The starting design is a 118-residue nanobody, modelled with all three CDRs and part of its framework against a putative pre-16S rRNA nuclease from the Parcubacteria group. Every structure and every effect on binding described here is computed, not measured.

Target sequence: MNLLAVDFGEKNIGLAFCDTEIKLPLSLESLRVETEEQALQEISETIKSRNIELAVFGLPLNFEFKETKQSQKTRDFAAKLEEKLGVKIYFINEVLSSLLASRLKESSKNTHSSSALLLLEDYLDKLEEQAK

Starting nanobody: EVQLQASGGGLVQPGGSLRLSCAASGITVRTYYMSWYRQAPGKQREVVATIYTNGLTLYQDSVEGRFTISRDMAKNTVYLQMNSLKPEDTAVYFCNARDIDYDGPQYWGQGTQVTVSS

Predicted structure:
């Protein structure tokens, strides 16, 4: 199964990919977009070209794990992507995903894709625990 | 059945230290977001500290530098080391486990009382 993890932002989007048969997650090049339509198009192209079956989105919740304006924007975007392509969506609870990536690993050029990689690793760990 | 058993509360003087423990069963502390909350009399319950699945820790501003959340995978237990305690830290402290899945479950332990008083 081909997975895409998405750390969604209005201008900067982090991406990570994994084939669950290979189990080797990879950071992809971050997207820098000016409009939502550009983001939809570029992510749709990635989903099609890599035969993505599940898109894993981080929901940026606040410190008390409550929804924010950004988490609602993430939900709205994911819904449009699902409607356009029929890709399945999975949401992971997340707090300020770019801040988390900065604290764990410093990569100023790909901080958003480092966050997406963390989301993907969390999802894979959950799958492994459930298989037991 | 998921159970979170919090312990380690007590009465201490200002500047003192306590260590809270939260023993988990029915889940693995590695794959859940583990948090400590507190609730002072007449106030809303608030997040004090969280340890994420990848080991990252985040703290409420008022406790950062004084409190340390940690976990022991072999004992399936989460800790809150509380140093330099202040009267304002007086509260009932609760352990919480939250699934990484947005639609997944959340679990609460029973509270343990921490009282900081001269």

Residues are numbered sequentially along each chain, not by an antibody scheme. CDR3 lies along the target strand that includes Phe91 and Asn93, pairing with it backbone to backbone. Binder Tyr33, Val47, Thr50, Tyr52, Leu58 and Arg98 gather around a target loop bearing Phe63 and Phe65. Binder Arg30, Thr31, Thr53, Asp99 and Ile100 meet a charged target helix bearing Asp122, Asp125, Lys126 and Glu129. Each variant is made from the incumbent, the best design so far, and compared with it.

The first variant combines Y33Q, L56M, D99Y and I100S. Binder Tyr33 contacts target Phe65 and Asn93, and Leu56 meets target Leu100 and Leu104. Asp99 forms a salt bridge with target Lys126, while Ile100 rests against target Ile92, Asp122 and Lys126. The combination is predicted to be strongly deleterious and yields no reliable pose. Losing nonpolar surface in both CDR1 and CDR3 may contribute, but the effects cannot be separated.

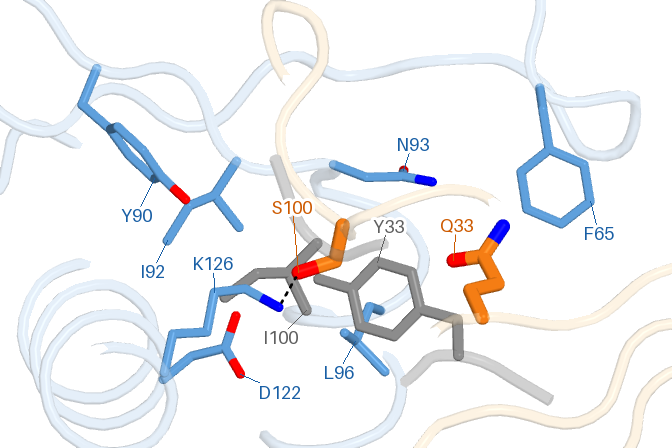
I100S and Y33Q near target Phe65, Ile92, Asn93 and Lys126, with old side chains gray, new ones orange and target residues blue. The close-ups each come from a single predicted structure, whose polar contacts are dashed; the text goes by what most predictions agree on, which may be fewer bonds.

T28R, T57Y and R98S alter one position in each CDR. Thr28 and Thr57 only graze target Glu129 and Arg103, respectively, whereas Arg98 lies against target Phe65. This variant underperforms severely in silico and cannot be placed with confidence. Serine is probably too short to cover the phenylalanine as arginine does, although the two bulkier replacements could also interfere.

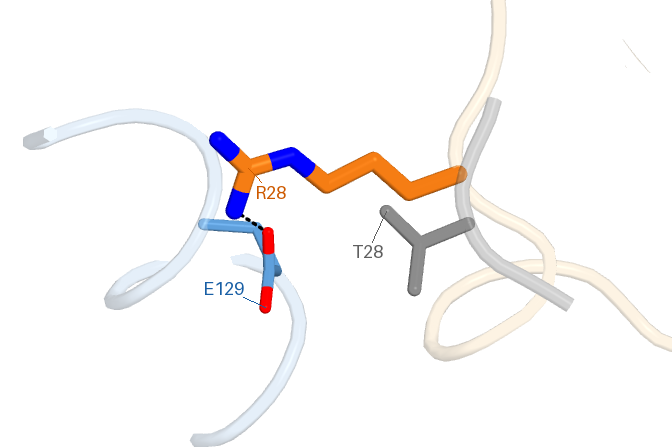
T28R beside target Glu129.

Another variant carries T28N, Y33N and T50Y. Thr28 sits at the margin by target Glu129, and Tyr33 and Thr50 both touch target Phe65. The predicted effect is strongly deleterious. Asn28 gains a hydrogen bond to Glu129 and Tyr50 still contacts Phe65, but Asn33 merely brushes target Asn93. Binder Val47 and Leu58 also lose target Glu64 and Arg103, respectively, suggesting that the fit around the aromatic loop is disturbed.

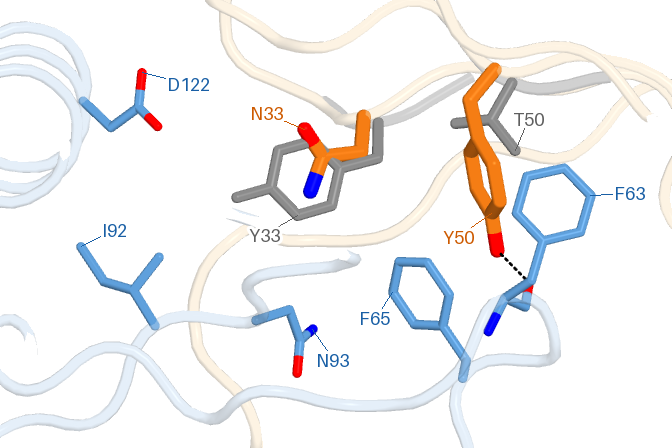
Y33N and T50Y with target Phe63, Phe65 and Asn93.

T57Q and L58E in CDR2 are paired with D101A and Y102F in CDR3. Thr57 grazes target Arg103, Leu58 contacts target Phe63, Leu100 and Arg103, and Asp101 lies on target Tyr90. Tyr102 rests against target Leu59 and Leu61 and hydrogen-bonds to target Glu67 and Arg75. The set is predicted to be neutral, so the incumbent stays. Phe102 keeps the leucine contacts without those side-chain hydrogen bonds, which suggests that the ring matters more than its hydroxyl. New hydrogen bonds, from Glu58 to target Ser97 and from the Ala101 backbone to target Asn93, may offset the losses.

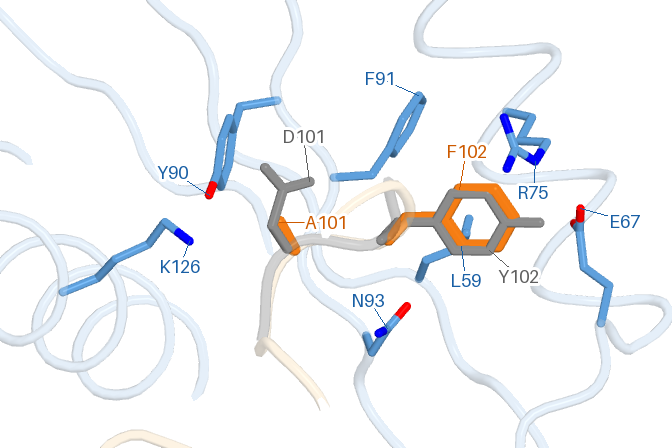
Y102F and D101A with target Leu59, Glu67, Arg75 and Tyr90.

Y33F, L56G, L58W and I100S replace the tyrosine on target Phe65, the two CDR2 leucines on target Leu100, and the isoleucine on target Ile92. In silico, the result falls far below the incumbent, with no dependable pose. Glycine and serine remove hydrophobic surface while tryptophan demands extra room, and any of these could spoil the fit.

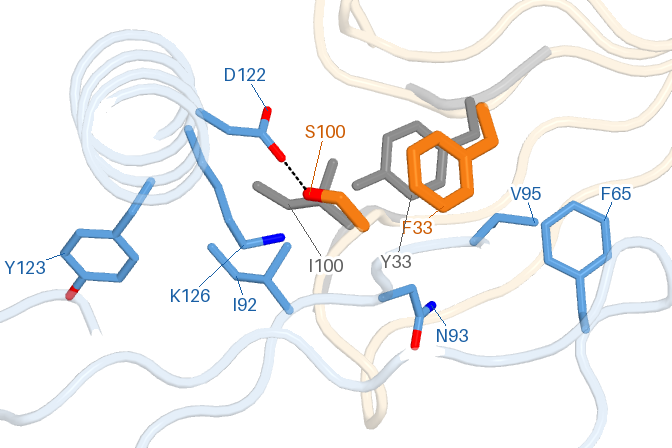
I100S and Y33F with target Phe65, Ile92, Asn93 and Asp122.

Y33A alone removes the CDR1 ring that touches target Phe65 and hydrogen-bonds to the backbone of target Asn93. The substitution is predicted to be beneficial and is carried forward. Ala33 retains only the Phe65 contact, binder Leu56 leaves target Leu104, and binder Tyr102 loses its packing on target Arg75 and its backbone pairing with target Phe91. These losses do not explain the gain, though tyrosine may have been an imperfect fit here.

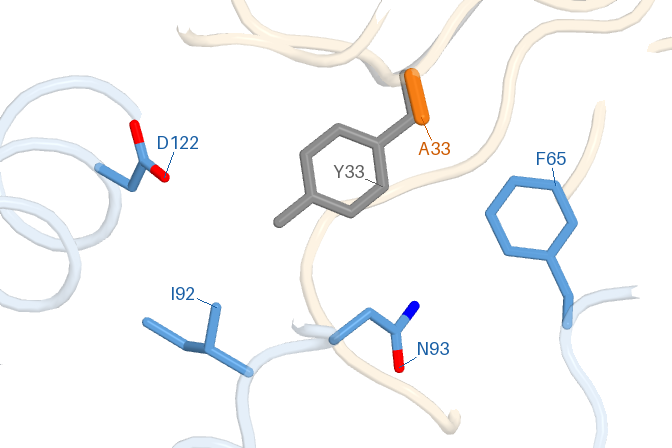
Y33A with target Phe65, Ile92 and Asn93.

On the Ala33 background, T31S, Y52L and I100E are introduced together. Thr31 hydrogen-bonds to target Glu129, Tyr52 covers target Phe65 and Val95, and Ile100 sits among target Ile92, Asp122 and Lys126. The variant underperforms by a wide margin in silico, and its placement is uncertain. Glutamate would bring a negative charge close to Asp122 and the nonpolar Ile92, a plausible penalty alongside the loss of the Tyr52 ring.

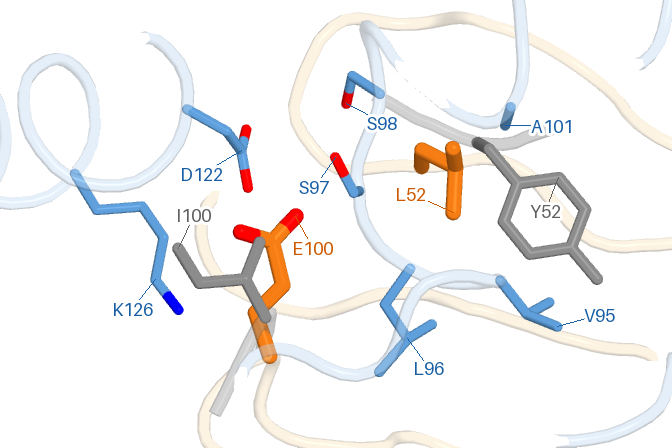
I100E and Y52L with target Val95, Asp122 and Lys126.

V29I changes a CDR1 residue with no persistent target contact. It is combined with D99Y, at the salt bridge to target Lys126, and I100L, beside target Ile92. Together they are predicted to be strongly deleterious. No reliable complex emerges to show why, and the result speaks only to this combination on this background.

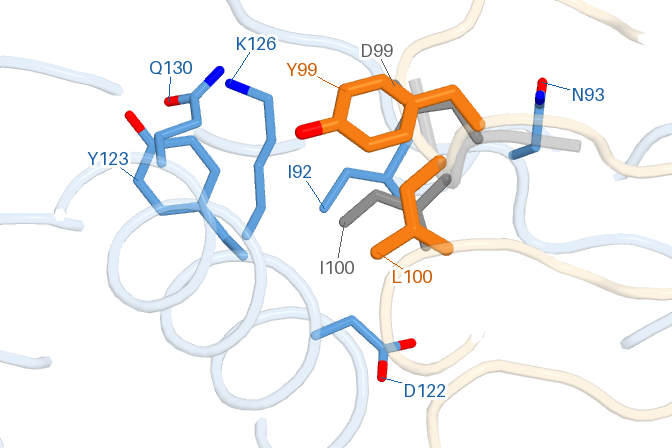
I100L and D99Y with target Ile92, Asn93 and Lys126.

V29I appears again, now with L56D and L58I. In the incumbent, binder Leu56 touches target Leu100, and binder Leu58 touches target Phe63 and Leu99. The computed effect is highly deleterious, with no trustworthy pose. A carboxylate is poorly suited to lying against a leucine, making Asp56 a reasonable but unproven cause.

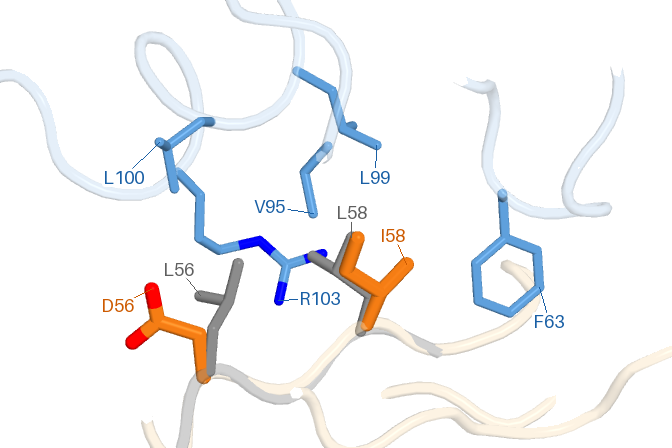
L58I and L56D near target Phe63, Leu99 and Leu100, with the variant laid onto the earlier design's pose.

T53H, I100Y and D101N replace the threonine hydrogen-bonded to target Asp122, the isoleucine beside that same aspartate, and the aspartate now hydrogen-bonded to target Tyr90. This variant also underperforms heavily in silico and lacks a well-defined pose. Two new rings near Asp122 may crowd the space between the target's strand and helix.

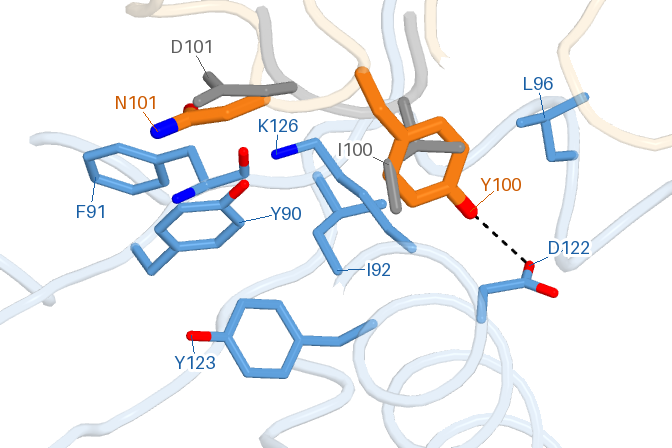
I100Y and D101N with target Tyr90, Ile92, Asp122 and Lys126.

T31Y, I100W and Q106R enlarge three side chains. Thr31 contacts target Glu129, Ile100 contacts target Ile92, Asp122 and Lys126, and Gln106 has no lasting partner. A strongly deleterious effect is predicted, and the binder cannot be reliably positioned. The aromatic replacements may be too large for their sites along the helix.

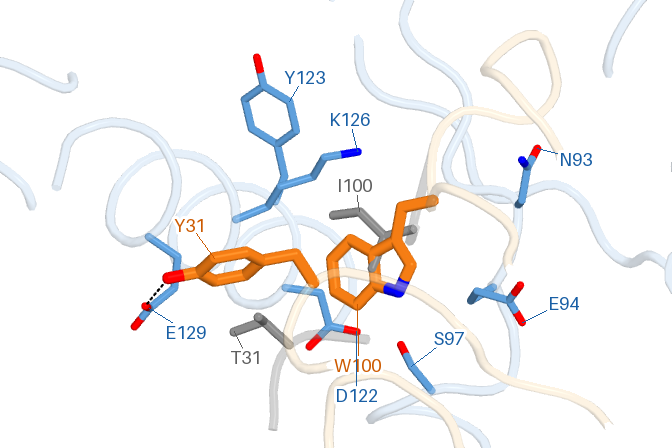
I100W and T31Y with target Asp122, Lys126 and Glu129.

L56F, Y59L, R98S and D101S span CDR2 and CDR3. Binder Leu56 meets target Leu100, Tyr59 grazes target Phe63 and Arg103, Arg98 covers target Phe65, and Asp101 engages target Tyr90. The incumbent far outperforms this variant in silico, and no credible pose is found for it. Both variants containing R98S fare poorly, consistent with a role for the long arginine side chain, but neither isolates it.

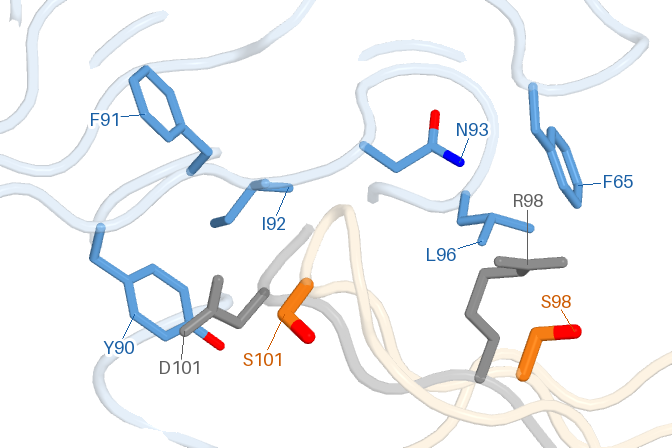
D101S and R98S with target Phe65, Tyr90 and Asn93.

I100A alone trims the CDR3 side chain lying against target Ile92, Asp122 and Lys126, at a position whose backbone pairs with target Asn93. It is predicted to be strongly deleterious, leaving no reliable pose. Since alanine can make the same backbone hydrogen bonds, the missing hydrophobic bulk is the likely cause. This may also account for part of the poor showing of the Ser100 variants.

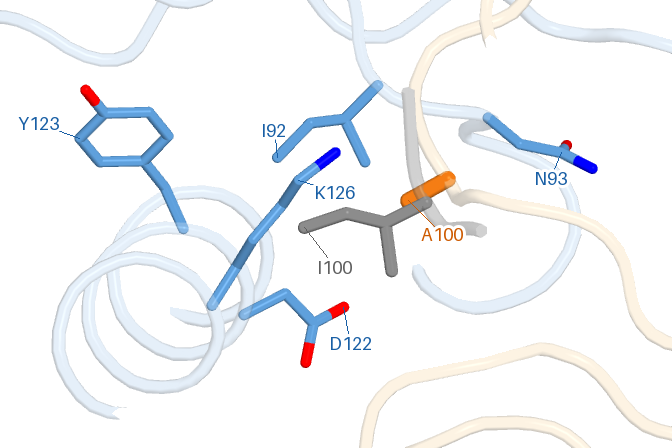
I100A with target Ile92, Asn93, Asp122 and Lys126.

L56I, T57E and Y59Q are combined with Y102K. Binder Leu56 touches target Leu100, Thr57 and Tyr59 make little or no contact, and Tyr102 lies against target Leu59, Leu61, Glu67 and Asn93. The variant underperforms markedly in silico. The CDR2 contacts change little, but Lys102 retains only Leu59 from that group and brings its positive charge near target Arg75, though its backbone pairs with target Phe91. Binder Ala33 also loses target Phe65. Repulsion and the loss of the ring are likely contributors.

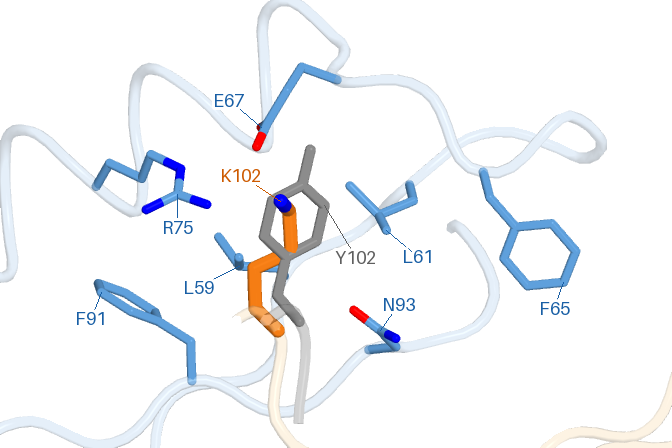
Y102K with target Leu59, Leu61, Glu67 and Arg75.

V29I, A33W and D99Y are made together. Val29 has no steady partner, Ala33 touches only target Phe65, and Asp99 pairs with target Lys126 and, through its backbone, with target Asn93. This variant outperforms the incumbent in silico and replaces it. Trp33 reaches target Leu61, Phe65, Asn93 and Glu94, while Tyr99 keeps the backbone bond and trades the salt bridge for packing against Lys126. Ile29 remains out of contact. Binder Tyr37 and Val47 gain Phe65, and Thr31 shifts from target Glu129 to Asp125. Fuller enclosure of Phe65 plausibly helps, although no substitution can be credited alone. Alanine also improved on tyrosine at position 33, so size is not the whole explanation.

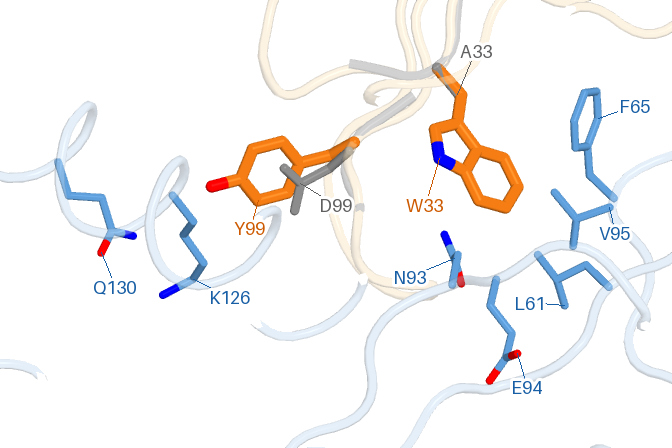
A33W and D99Y with target Leu61, Phe65, Asn93, Glu94 and Lys126.

T28S, T57V, Y59L and I100L are applied to the Trp33 incumbent. Thr28 hydrogen-bonds to target Glu129, Thr57 is out of contact, Tyr59 grazes target Phe63, and Ile100 meets target Asn93, Asp122 and Lys126. The set is predicted to be beneficial, and all four are kept. Ser28 preserves the hydrogen bond and Val57 stays clear of the target. Binder Leu59 gains a backbone hydrogen bond to target Arg103, and binder Leu100 adds target Ile92 to the existing contacts; either could help. V29I, D99Y and I100L, predicted to be deleterious together with Ala33, are now all present, so their effect appears to depend on their surroundings.

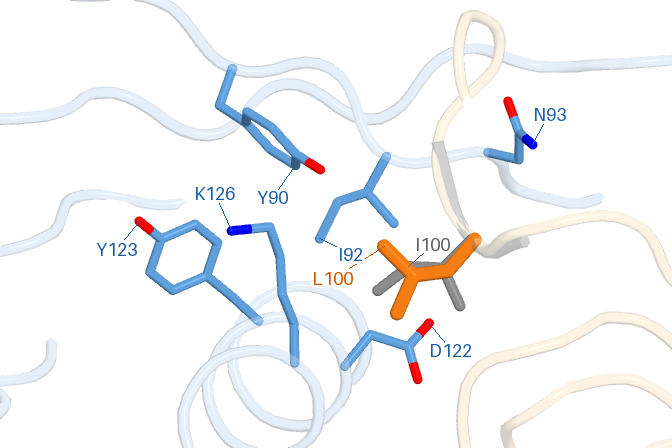
I100L with target Ile92, Asn93, Asp122 and Lys126.

W33F, L58W, L59Y and L100Q change the tryptophan on target Leu61 and Phe65, the leucine on target Phe63, the residue whose backbone bonds to target Arg103, and the leucine on target Ile92. The prediction is strongly deleterious, with no reliable pose. Polar glutamine probably suits the site at position 100 poorly, and Phe33 and Trp58 may each disturb the fit around the aromatic loop.

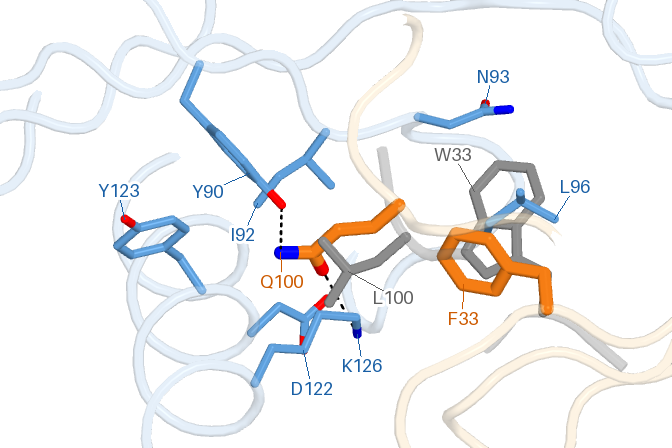
L100Q and W33F with target Ile92, Asn93, Asp122 and Lys126.

The best design overall therefore carries T28S, V29I, Y33W, T57V, Y59L, D99Y and I100L. It far outperforms the starting nanobody in silico, and its interface is modelled with confidence.

Final nanobody: EVQLQASGGGLVQPGGSLRLSCAASGISIRTYWMSWYRQAPGKQREVVATIYTNGLVLLQDSVEGRFTISRDMAKNTVYLQMNSLKPEDTAVYFCNARYLDYDGPQYWGQGTQVTVSS

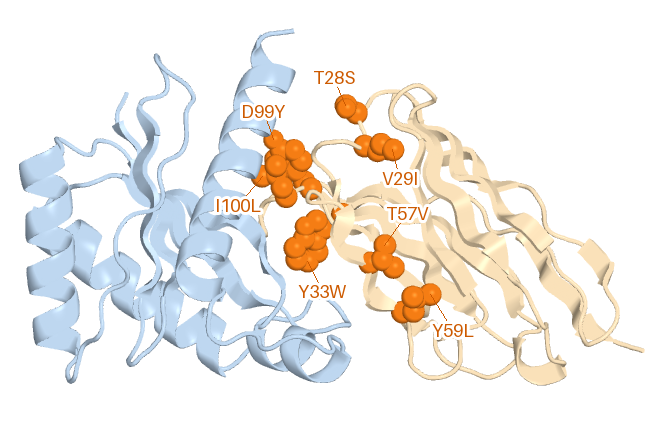
The final complex, with the target pale blue, the binder pale orange and side chains that differ from the start as orange spheres.

The predictions favor a binder whose CDR3 backbone hydrogen-bonds along the target strand at Asn93, with a branched aliphatic side chain, leucine or isoleucine, at position 100 against target Ile92, Asp122 and Lys126. Alanine there is deleterious by itself, and every variant with a polar, acidic or aromatic replacement underperforms, though always alongside other substitutions. Position 102 appears to need an aromatic ring against target Leu59 and Leu61, and a positive charge near target Arg75 is best avoided.

The models also favor enclosing target Phe65 with binder Trp33, Tyr37, Val47, Thr50 and Arg98; variants that shorten Arg98 or enlarge Thr50 fare poorly. In CDR2, the best design keeps leucine at 56 against target Leu100 and at 58 against target Phe63. Glutamate at 58 is tolerated in one combination, whereas variants with tryptophan there, or glycine or aspartate at 56, are disfavored. Along the target's acidic helix, the predictions favor a salt-bridging Arg30 and small hydroxyl-bearing residues at binder positions 28, 31 and 53.